# Shaping a minibinder against a RidA family protein

A lone arginine stands among the aspartates and glutamates of the binding site on this target, a RidA family protein from Actinomycetes. The same, largely helical surface also carries nonpolar side chains.

Target sequence: MSRRSIHLDDFSHENPVPAASRIDGLVATGAVHGGGKGSAPEEFPPDFGEQAARMFDRIAAILAAAGGSLDDALKFSVRLSAPEHRDELNRQWCALFPDPDSRPARQVNIGTTRPHILVQCEVLAVVTGNGGRDA

Starting minibinder, 79 residues: SEETRREIIRILRKIERLIEVLRELRDEAREKERELANSSDPKEIASLASEIHDIYIAIRLGSNRLERLLERLERAISQ

Here is the predicted structure of the unmutated complex.
Amino acid sequence: MSRRSIHLDDFSHENPVPAASRIDGLVATGAVHGGGKGSAPEEFPPDFGEQAARMFDRIAAILAAAGGSLDDALKFSVRLSAPEHRDELNRQWCALFPDPDSRPARQVNIGTTRPHILVQCEVLAVVTGNGGRDA
Amino acid sequence: SEETRREIIRILRKIERLIEVLRELRDEAREKERELANSSDPKEIASLASEIHDIYIAIRLGSNRLERLLERLERAISQ
Repeated sequence: MSRRSIHLDDFSHENPVPAASRIDGLVATGAVHGGGKGSAPEEFPPDFGEQAARMFDRIAAILAAAGGSLDDALKFSVRLSAPEHRDELNRQWCALFPDPDSRPARQVNIGTTRPHILVQCEVLAVVTGNGGRDA
Repeated sequence: SEETRREIIRILRKIERLIEVLRELRDEAREKERELANSSDPKEIASLASEIHDIYIAIRLGSNRLERLLERLERAISQ
């Protein structure tokens, strides 16, 4: 059983961690945000909606690089900078997962790693079929 | 194959539901646009404009998901 690291060209962690890791069908992402390649404050849009949308698109890109898609997502662990962001998070969530009987599990906690990060998220996914990539 | 047929049907159903949500978002935006057009309160106008902007951001996100679903459909058809 071998572990494969998933990397993106336009998103990297400052620490020596990949965007996601895969063993067999199990995929786990690190913390994903809606800023620039790194975490520099000037690369974050000030608007929650833009940060959340970029984050979700980045999650979709990470899962695609792992051989899956958003349809393979099992759980989202979301952190919000403040509880008032929940309504707009829910608007985007329902746009991504419109079938109420086929949504990933979700947990929301308050508190992000930096003040300018309004939303960040970790995802656990189960990818079936041909992942195709070796480490 | 029966597995391929089931996959195509699942993708088409997801596309259909996504289109319905996008239409609901557009309808919500249209209602707020009408409210904005009828308002003379600067605070109300700013709040409505911000909400409309948020709705269109969500529409863009859904459009990106639709694009990815179409790519999956294309691959499934090619098998």

All structures and binding effects described here came from computation, not experiment. Each round mutated the best design so far, called the template, and only predicted improvements were carried forward.

## Round 1: Leu61→Ile

Leu61→Ile, in the binder's second helix, was predicted to weaken binding. Leucine had rested against target Ala53, Phe56, Gln92 and Leu96; isoleucine exchanged Phe56 for Ala95. Among other shifts, binder Asn64 lost its hydrogen bond to target Asp57. Isoleucine branches nearer the backbone, and that shape probably suited this patch less well.

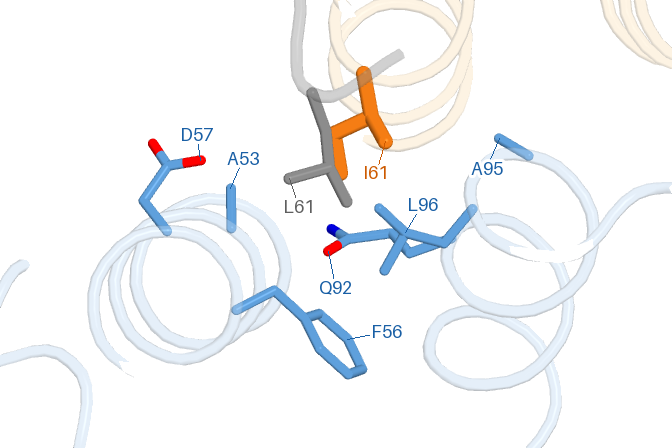
Leu61→Ile, with the old side chain gray, the new one orange, and target residues including Ala53, Phe56 and Leu96 blue. Each close-up shows one of several predicted models, with close polar atoms joined by dashes; the discussion ignores those that don't recur across predictions.

## Round 2: Leu18→Gln + Tyr56→Gln

The design with Leu18→Gln + Tyr56→Gln was expected to be a stronger binder and became the template. In the first helix, Leu18 had only grazed target Ala95 and Pro98, whereas glutamine hydrogen-bonded to the Ala95 backbone. Position 56 made no lasting contact before or after. Elsewhere, binder His53 gained a hydrogen bond to target Asp47, while some packing lapsed, including that of binder Leu61 against target Phe56. The glutamine amide offered a plausible explanation, but neither mutation was tried alone.

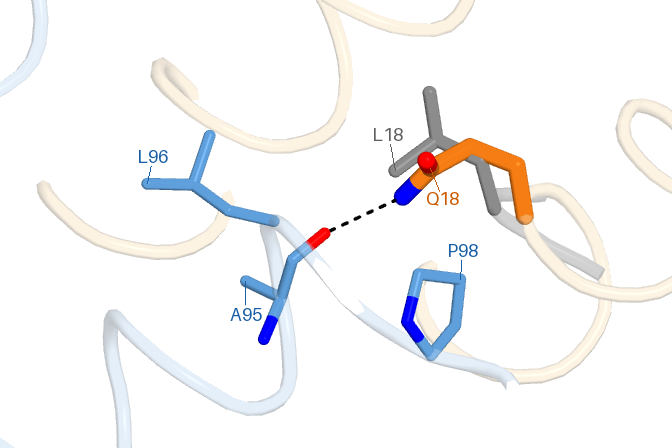
Leu18→Gln beside target Ala95, Leu96 and Pro98.

## Round 3: His53→Asn + Ile57→Val

His53→Asn + Ile57→Val made the design less likely to bind, by the model. Both mutations shortened side chains in the second helix. Asparagine lost the histidine's hydrogen bond to target Asp47, and valine merely brushed target Gly49 and Glu50, where isoleucine had packed. Either loss of reach could have contributed.

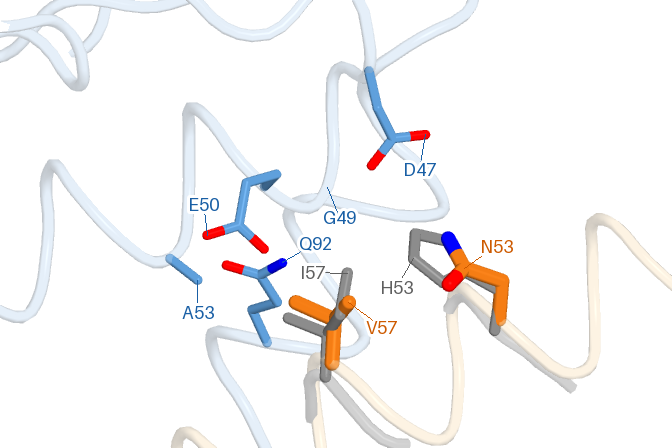
His53→Asn + Ile57→Val near target Asp47, Gly49 and Glu50.

## Round 4: Arg17→Met + Ala58→Asp

Arg17→Met + Ala58→Asp was predicted to weaken binding greatly. The model could not place this variant reliably, so only the old contacts offered clues. Methionine could not replace the salt bridge from Arg17 to target Asp99, and aspartate put a larger, charged group where Ala58 had fitted against target Arg91.

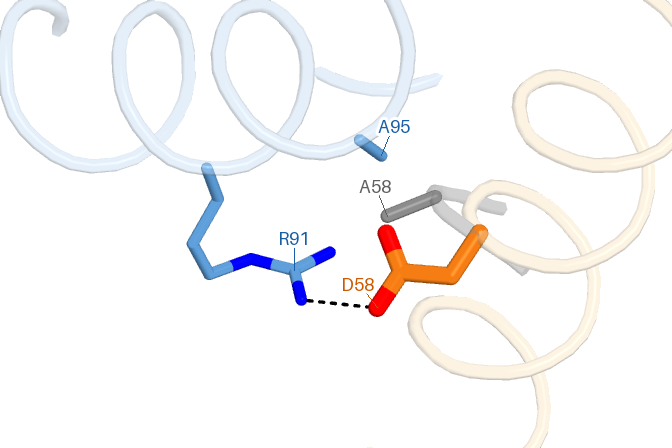
Ala58→Asp beside target Arg91 and Ala95.

## Round 5: Leu61→Ile + Asn64→Met

Combining Leu61→Ile + Asn64→Met gave what was expected to be a much weaker binder. Isoleucine retained the contacts with target Ala53, Gln92 and Leu96, while methionine lay against target Asp57, which asparagine had scarcely reached. The isoleucine had already fared poorly in round 1, and a nonpolar group against a carboxylate may have added to the cost.

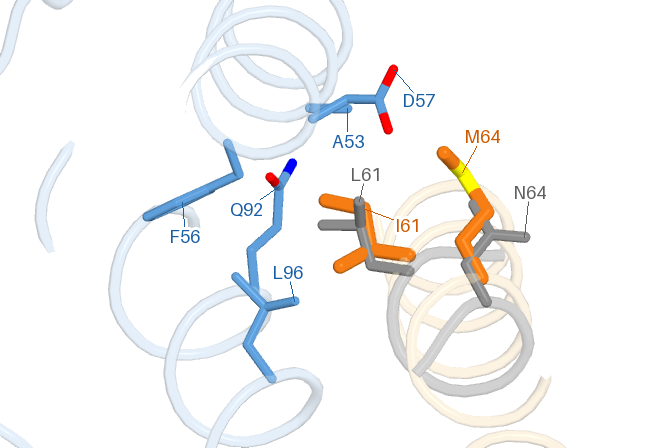
Leu61→Ile + Asn64→Met with target Ala53, Asp57, Gln92 and Leu96.

## Round 6: Lys14→Asn + Asp54→Trp

By the model, Lys14→Asn + Asp54→Trp left the design less likely to bind. Asparagine gave up the first helix's salt bridge to target Asp71. Tryptophan removed a negative charge near target Asp47 and Glu88, hydrogen-bonding to the former and still touching the latter. The lost bridge or the bulky ring may have outweighed that apparent relief.

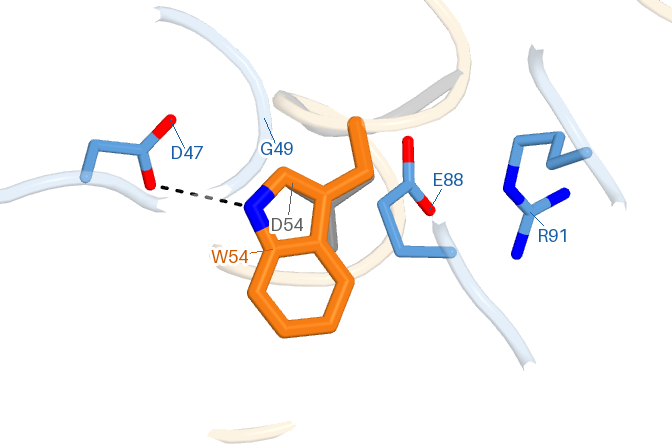
Asp54→Trp among target Asp47, Glu88 and Arg91.

## Round 7: Ile57→His

Ile57→His was predicted to weaken binding. Histidine stayed against target Gly49 and Glu50 and added a hydrogen bond to Asp47, while binder Arg60 and Asn64 gained polar contacts with target Asp57. These gains did not explain the outcome. Perhaps stripping water from the polar ring cost more than the new bonds returned.

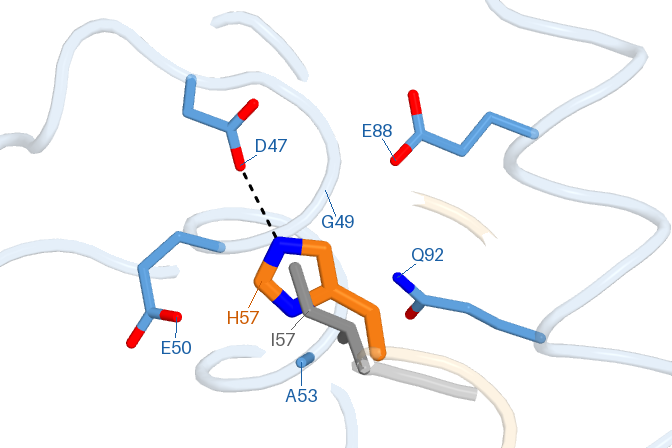
Ile57→His near target Asp47, Gly49 and Glu50.

## Round 8: Arg65→Tyr + Leu69→Phe

With Arg65→Tyr + Leu69→Phe, the design was expected to be a far weaker binder. Tyrosine packed against target Leu70 and Leu96 but lost the arginine's salt bridge to Asp71 and its hydrogen bond to the Leu96 backbone. Phenylalanine, like the leucine before it, hardly met target Asp71. Leaving the backbone unpartnered beside a bulky ring may have been costly, although the mutations were not separated.

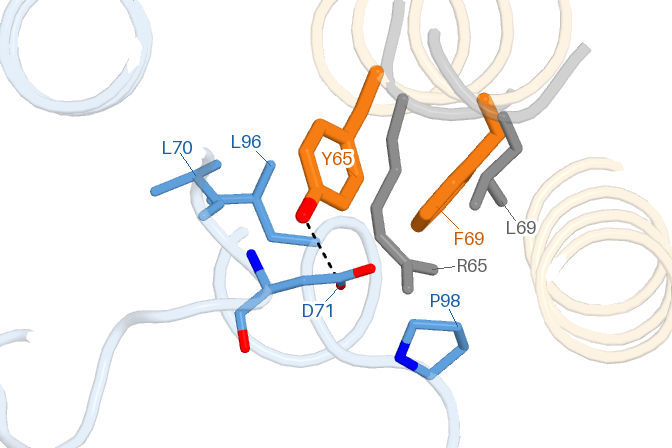
Arg65→Tyr + Leu69→Phe with target Leu70, Asp71 and Leu96.

## Round 9: Arg75→Ala

Arg75→Ala was predicted to leave binding essentially unchanged, so the template stood. Neither side chain, near the end of the second helix, held a steady contact with the target, which probably explained the tolerance.

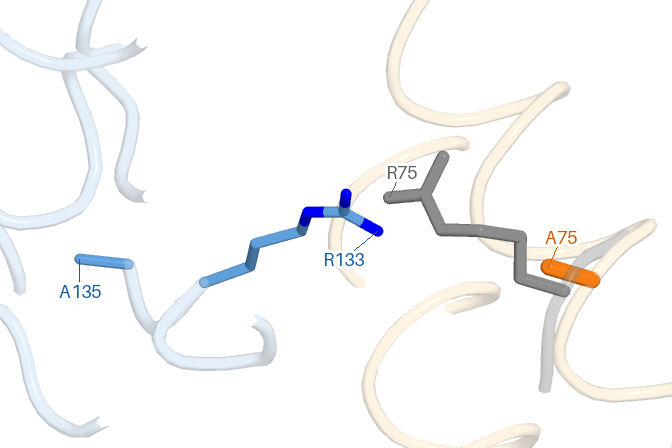
Arg75→Ala with target Arg133 and Ala135.

## Round 10: Arg60→Pro

Arg60→Pro made the design far less likely to bind, by the model. The salt bridge to target Glu50 disappeared, and proline made no contact in its place. Proline also lacks the backbone amide hydrogen that a helix needs, so disturbance of the second helix was a likely cause.

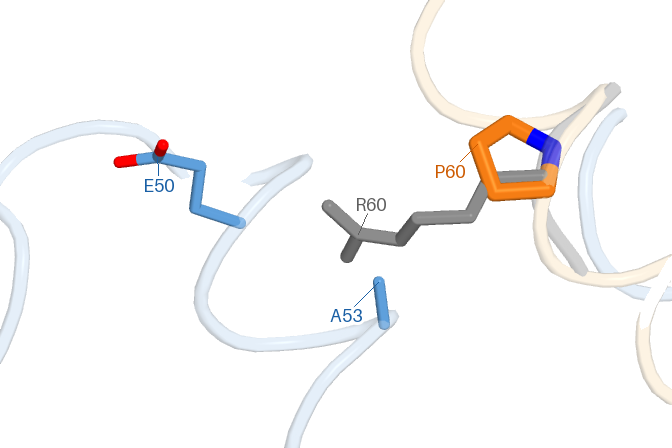
Arg60→Pro near target Glu50 and Ala53.

## Round 11: Leu25→Phe + Ile57→Val

Leu25→Phe + Ile57→Val was expected to bind about as well as the template. Phenylalanine settled against target Arg91 and Ala95, which leucine had only skimmed, while valine again loosened the contact with target Gly49 and Glu50. A gain on one helix may have offset a loss on the other.

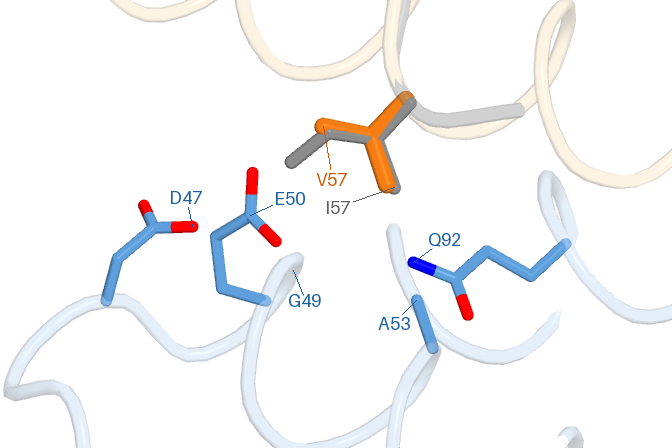
Ile57→Val with target Gly49, Glu50, Ala53 and Gln92.

## Round 12: Arg65→Asn

Predicted binding held steady with Arg65→Asn. Asparagine lost the salt bridge to target Asp71 but preserved the hydrogen bond to the Leu96 backbone. Meanwhile, binder Gln18 gained contact with target Pro98, and binder Arg17 lost its bridge to target Asp99. Set beside round 8, this suggested that the backbone bond mattered more than the charge at position 65.

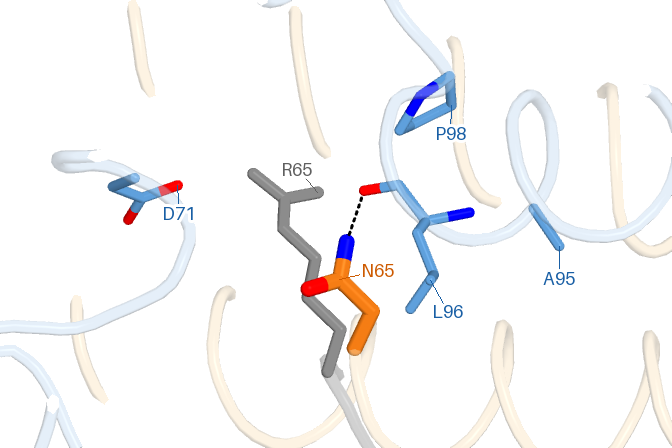
Arg65→Asn beside target Asp71 and Leu96.

## Round 13: Val21→Met + Leu61→Lys

Val21→Met + Leu61→Lys was predicted to weaken binding severely, and no trustworthy complex emerged. Val21 had rested on target Pro98, and Leu61 on target Ala53, Gln92 and Leu96. Burying a lysine charge in that largely nonpolar patch was a plausible cause, though the longer methionine could also have interfered.

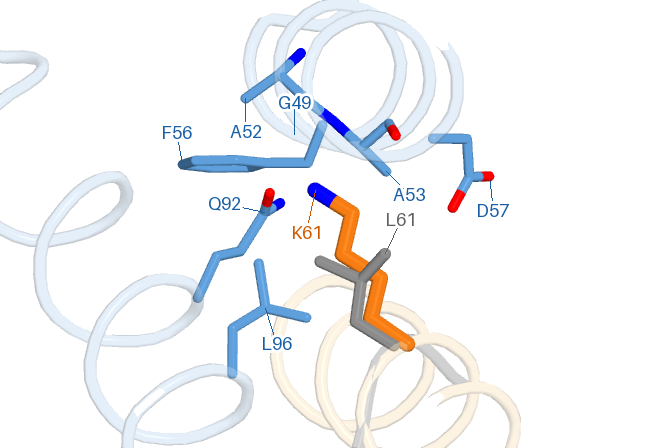
Leu61→Lys laid onto the earlier design's pose, with target Ala53, Phe56, Gln92 and Leu96.

## Round 14: Arg72→Asn

After Arg72→Asn, the design was about as likely to bind as before, by the model. The shorter side chain lost a salt bridge to target Asp71. Binder Lys14 and Arg65 also paired with that aspartate, so the bridge was probably redundant.

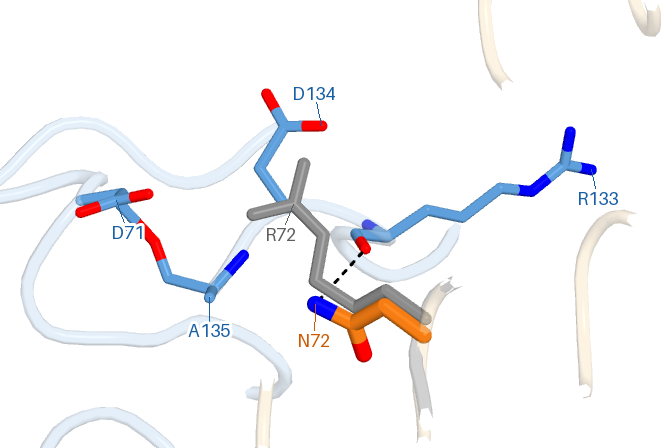
Arg72→Asn with target Asp71, Arg133 and Asp134.

## Round 15: Asp54→Arg

The charge reversal Asp54→Arg was predicted neither to strengthen nor to weaken binding. It removed the like charge near target Asp47 and Glu88 and kept the packing against Glu88, but formed no salt bridge. The original repulsion may therefore have cost little.

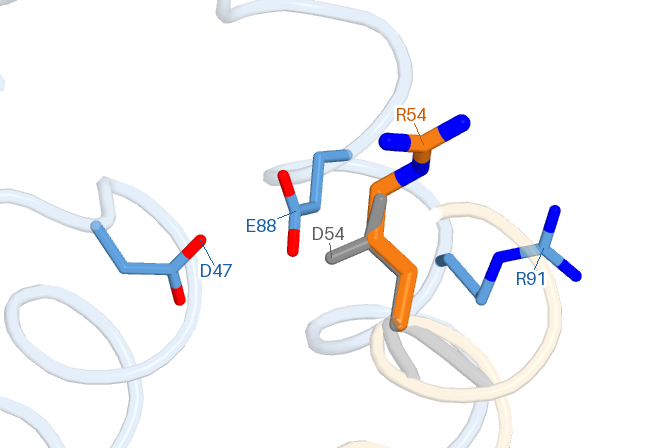
Asp54→Arg among target Asp47, Glu88 and Arg91.

## Round 16: Leu69→Tyr

Leu69→Tyr was predicted to strengthen binding and was adopted into the template. Where leucine had scarcely reached target Asp71, tyrosine lay against it and formed a hydrogen bond. Binder Gln18, Val21 and Arg65 also gained packing against target Pro98, Ala95 and Leu70, respectively. Phenylalanine had made only glancing contact in round 8, which pointed to the hydroxyl as the useful feature.

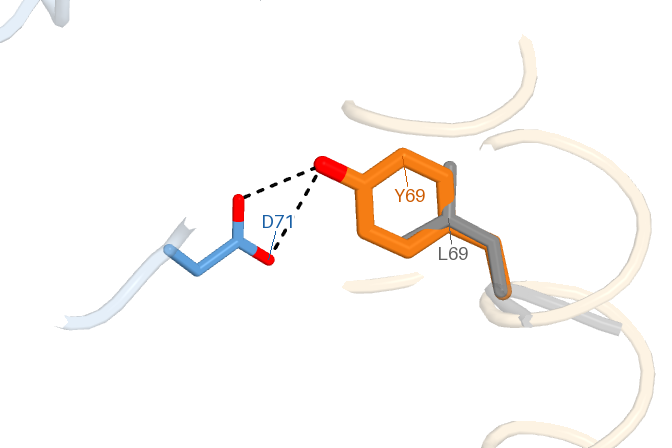
Leu69→Tyr beside target Asp71.

## Round 17: Arg17→Gln + Asp54→Leu

The variant Arg17→Gln + Asp54→Leu was expected to be a much weaker binder. It sat differently on the target: position 17 lost touch with target Pro98 and Asp99, and Leu54 met target Ala53, Gln92 and Leu96, the patch previously covered by binder Leu61. Losing the arginine, adding a competing leucine, or both may have displaced the binder.

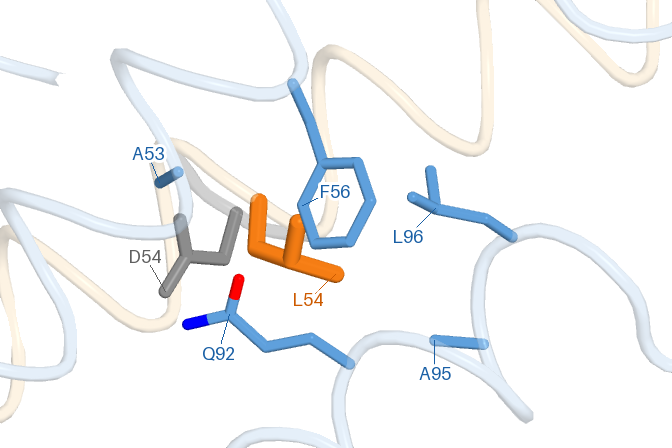
Asp54→Leu with the old binder laid onto the new pose, near target Ala53, Gln92 and Leu96.

## Round 18: Arg60→Thr

Arg60→Thr left predicted binding about the same. Threonine gave up the salt bridge to target Glu50, while binder Ile57 gained packing there. The bridge thus appeared dispensable, supporting the inference that proline had acted through the helix backbone in round 10.

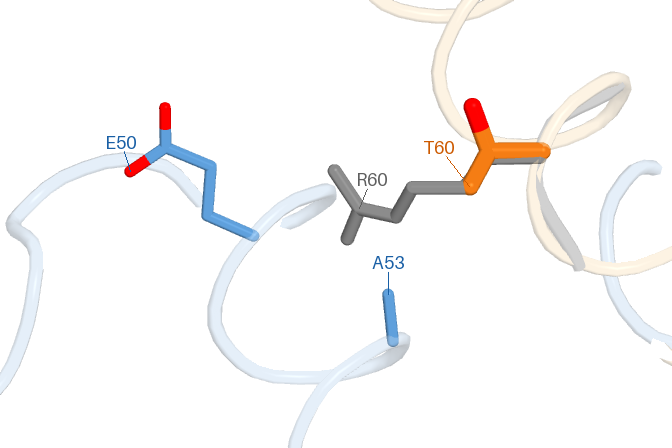
Arg60→Thr near target Glu50 and Ala53.

## The final design

The best design came from round 16. It carried Leu18→Gln + Tyr56→Gln + Leu69→Tyr and was expected to be a stronger binder than the starting design.

Final sequence: SEETRREIIRILRKIERQIEVLRELRDEAREKERELANSSDPKEIASLASEIHDIQIAIRLGSNRLERYLERLERAISQ

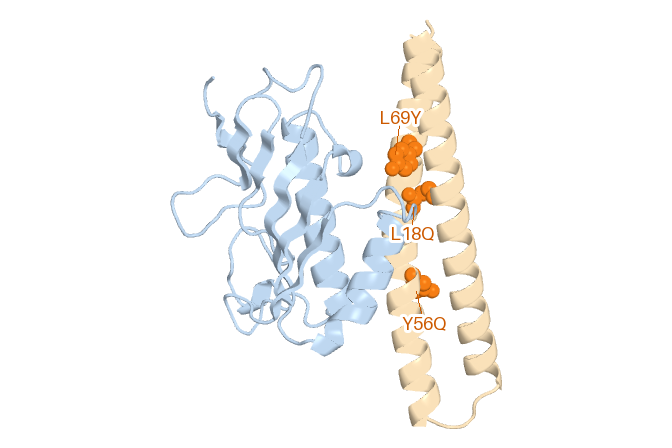
The final complex, with the target pale blue, the binder pale orange and side chains that differ from the start as orange spheres.

## What this target wants

The predictions favored a nonpolar center on the binder: leucine at 61 against target Ala53, Gln92 and Leu96, with isoleucine at 57 nearby. Binder Leu25, Ile55 and Ala58 lay against the target's lone interface arginine, Arg91, while Glu28 paired with its charge.

Around that center, the favored designs offered well-placed hydrogen bonds: Gln18 to the target's Ala95 backbone, arginine or asparagine at 65 to its Leu96 backbone, His53 to its Asp47, and Tyr69 to its Asp71. Salt bridges from binder positions 60, 65 and 72 appeared individually expendable.

The predictions argued against proline at 60, isoleucine at 61 and histidine at 57. With less certainty, because the mutations came in pairs, they also discouraged charges at 58 or 61, tyrosine at 65, leucine at 54 and replacing Arg17.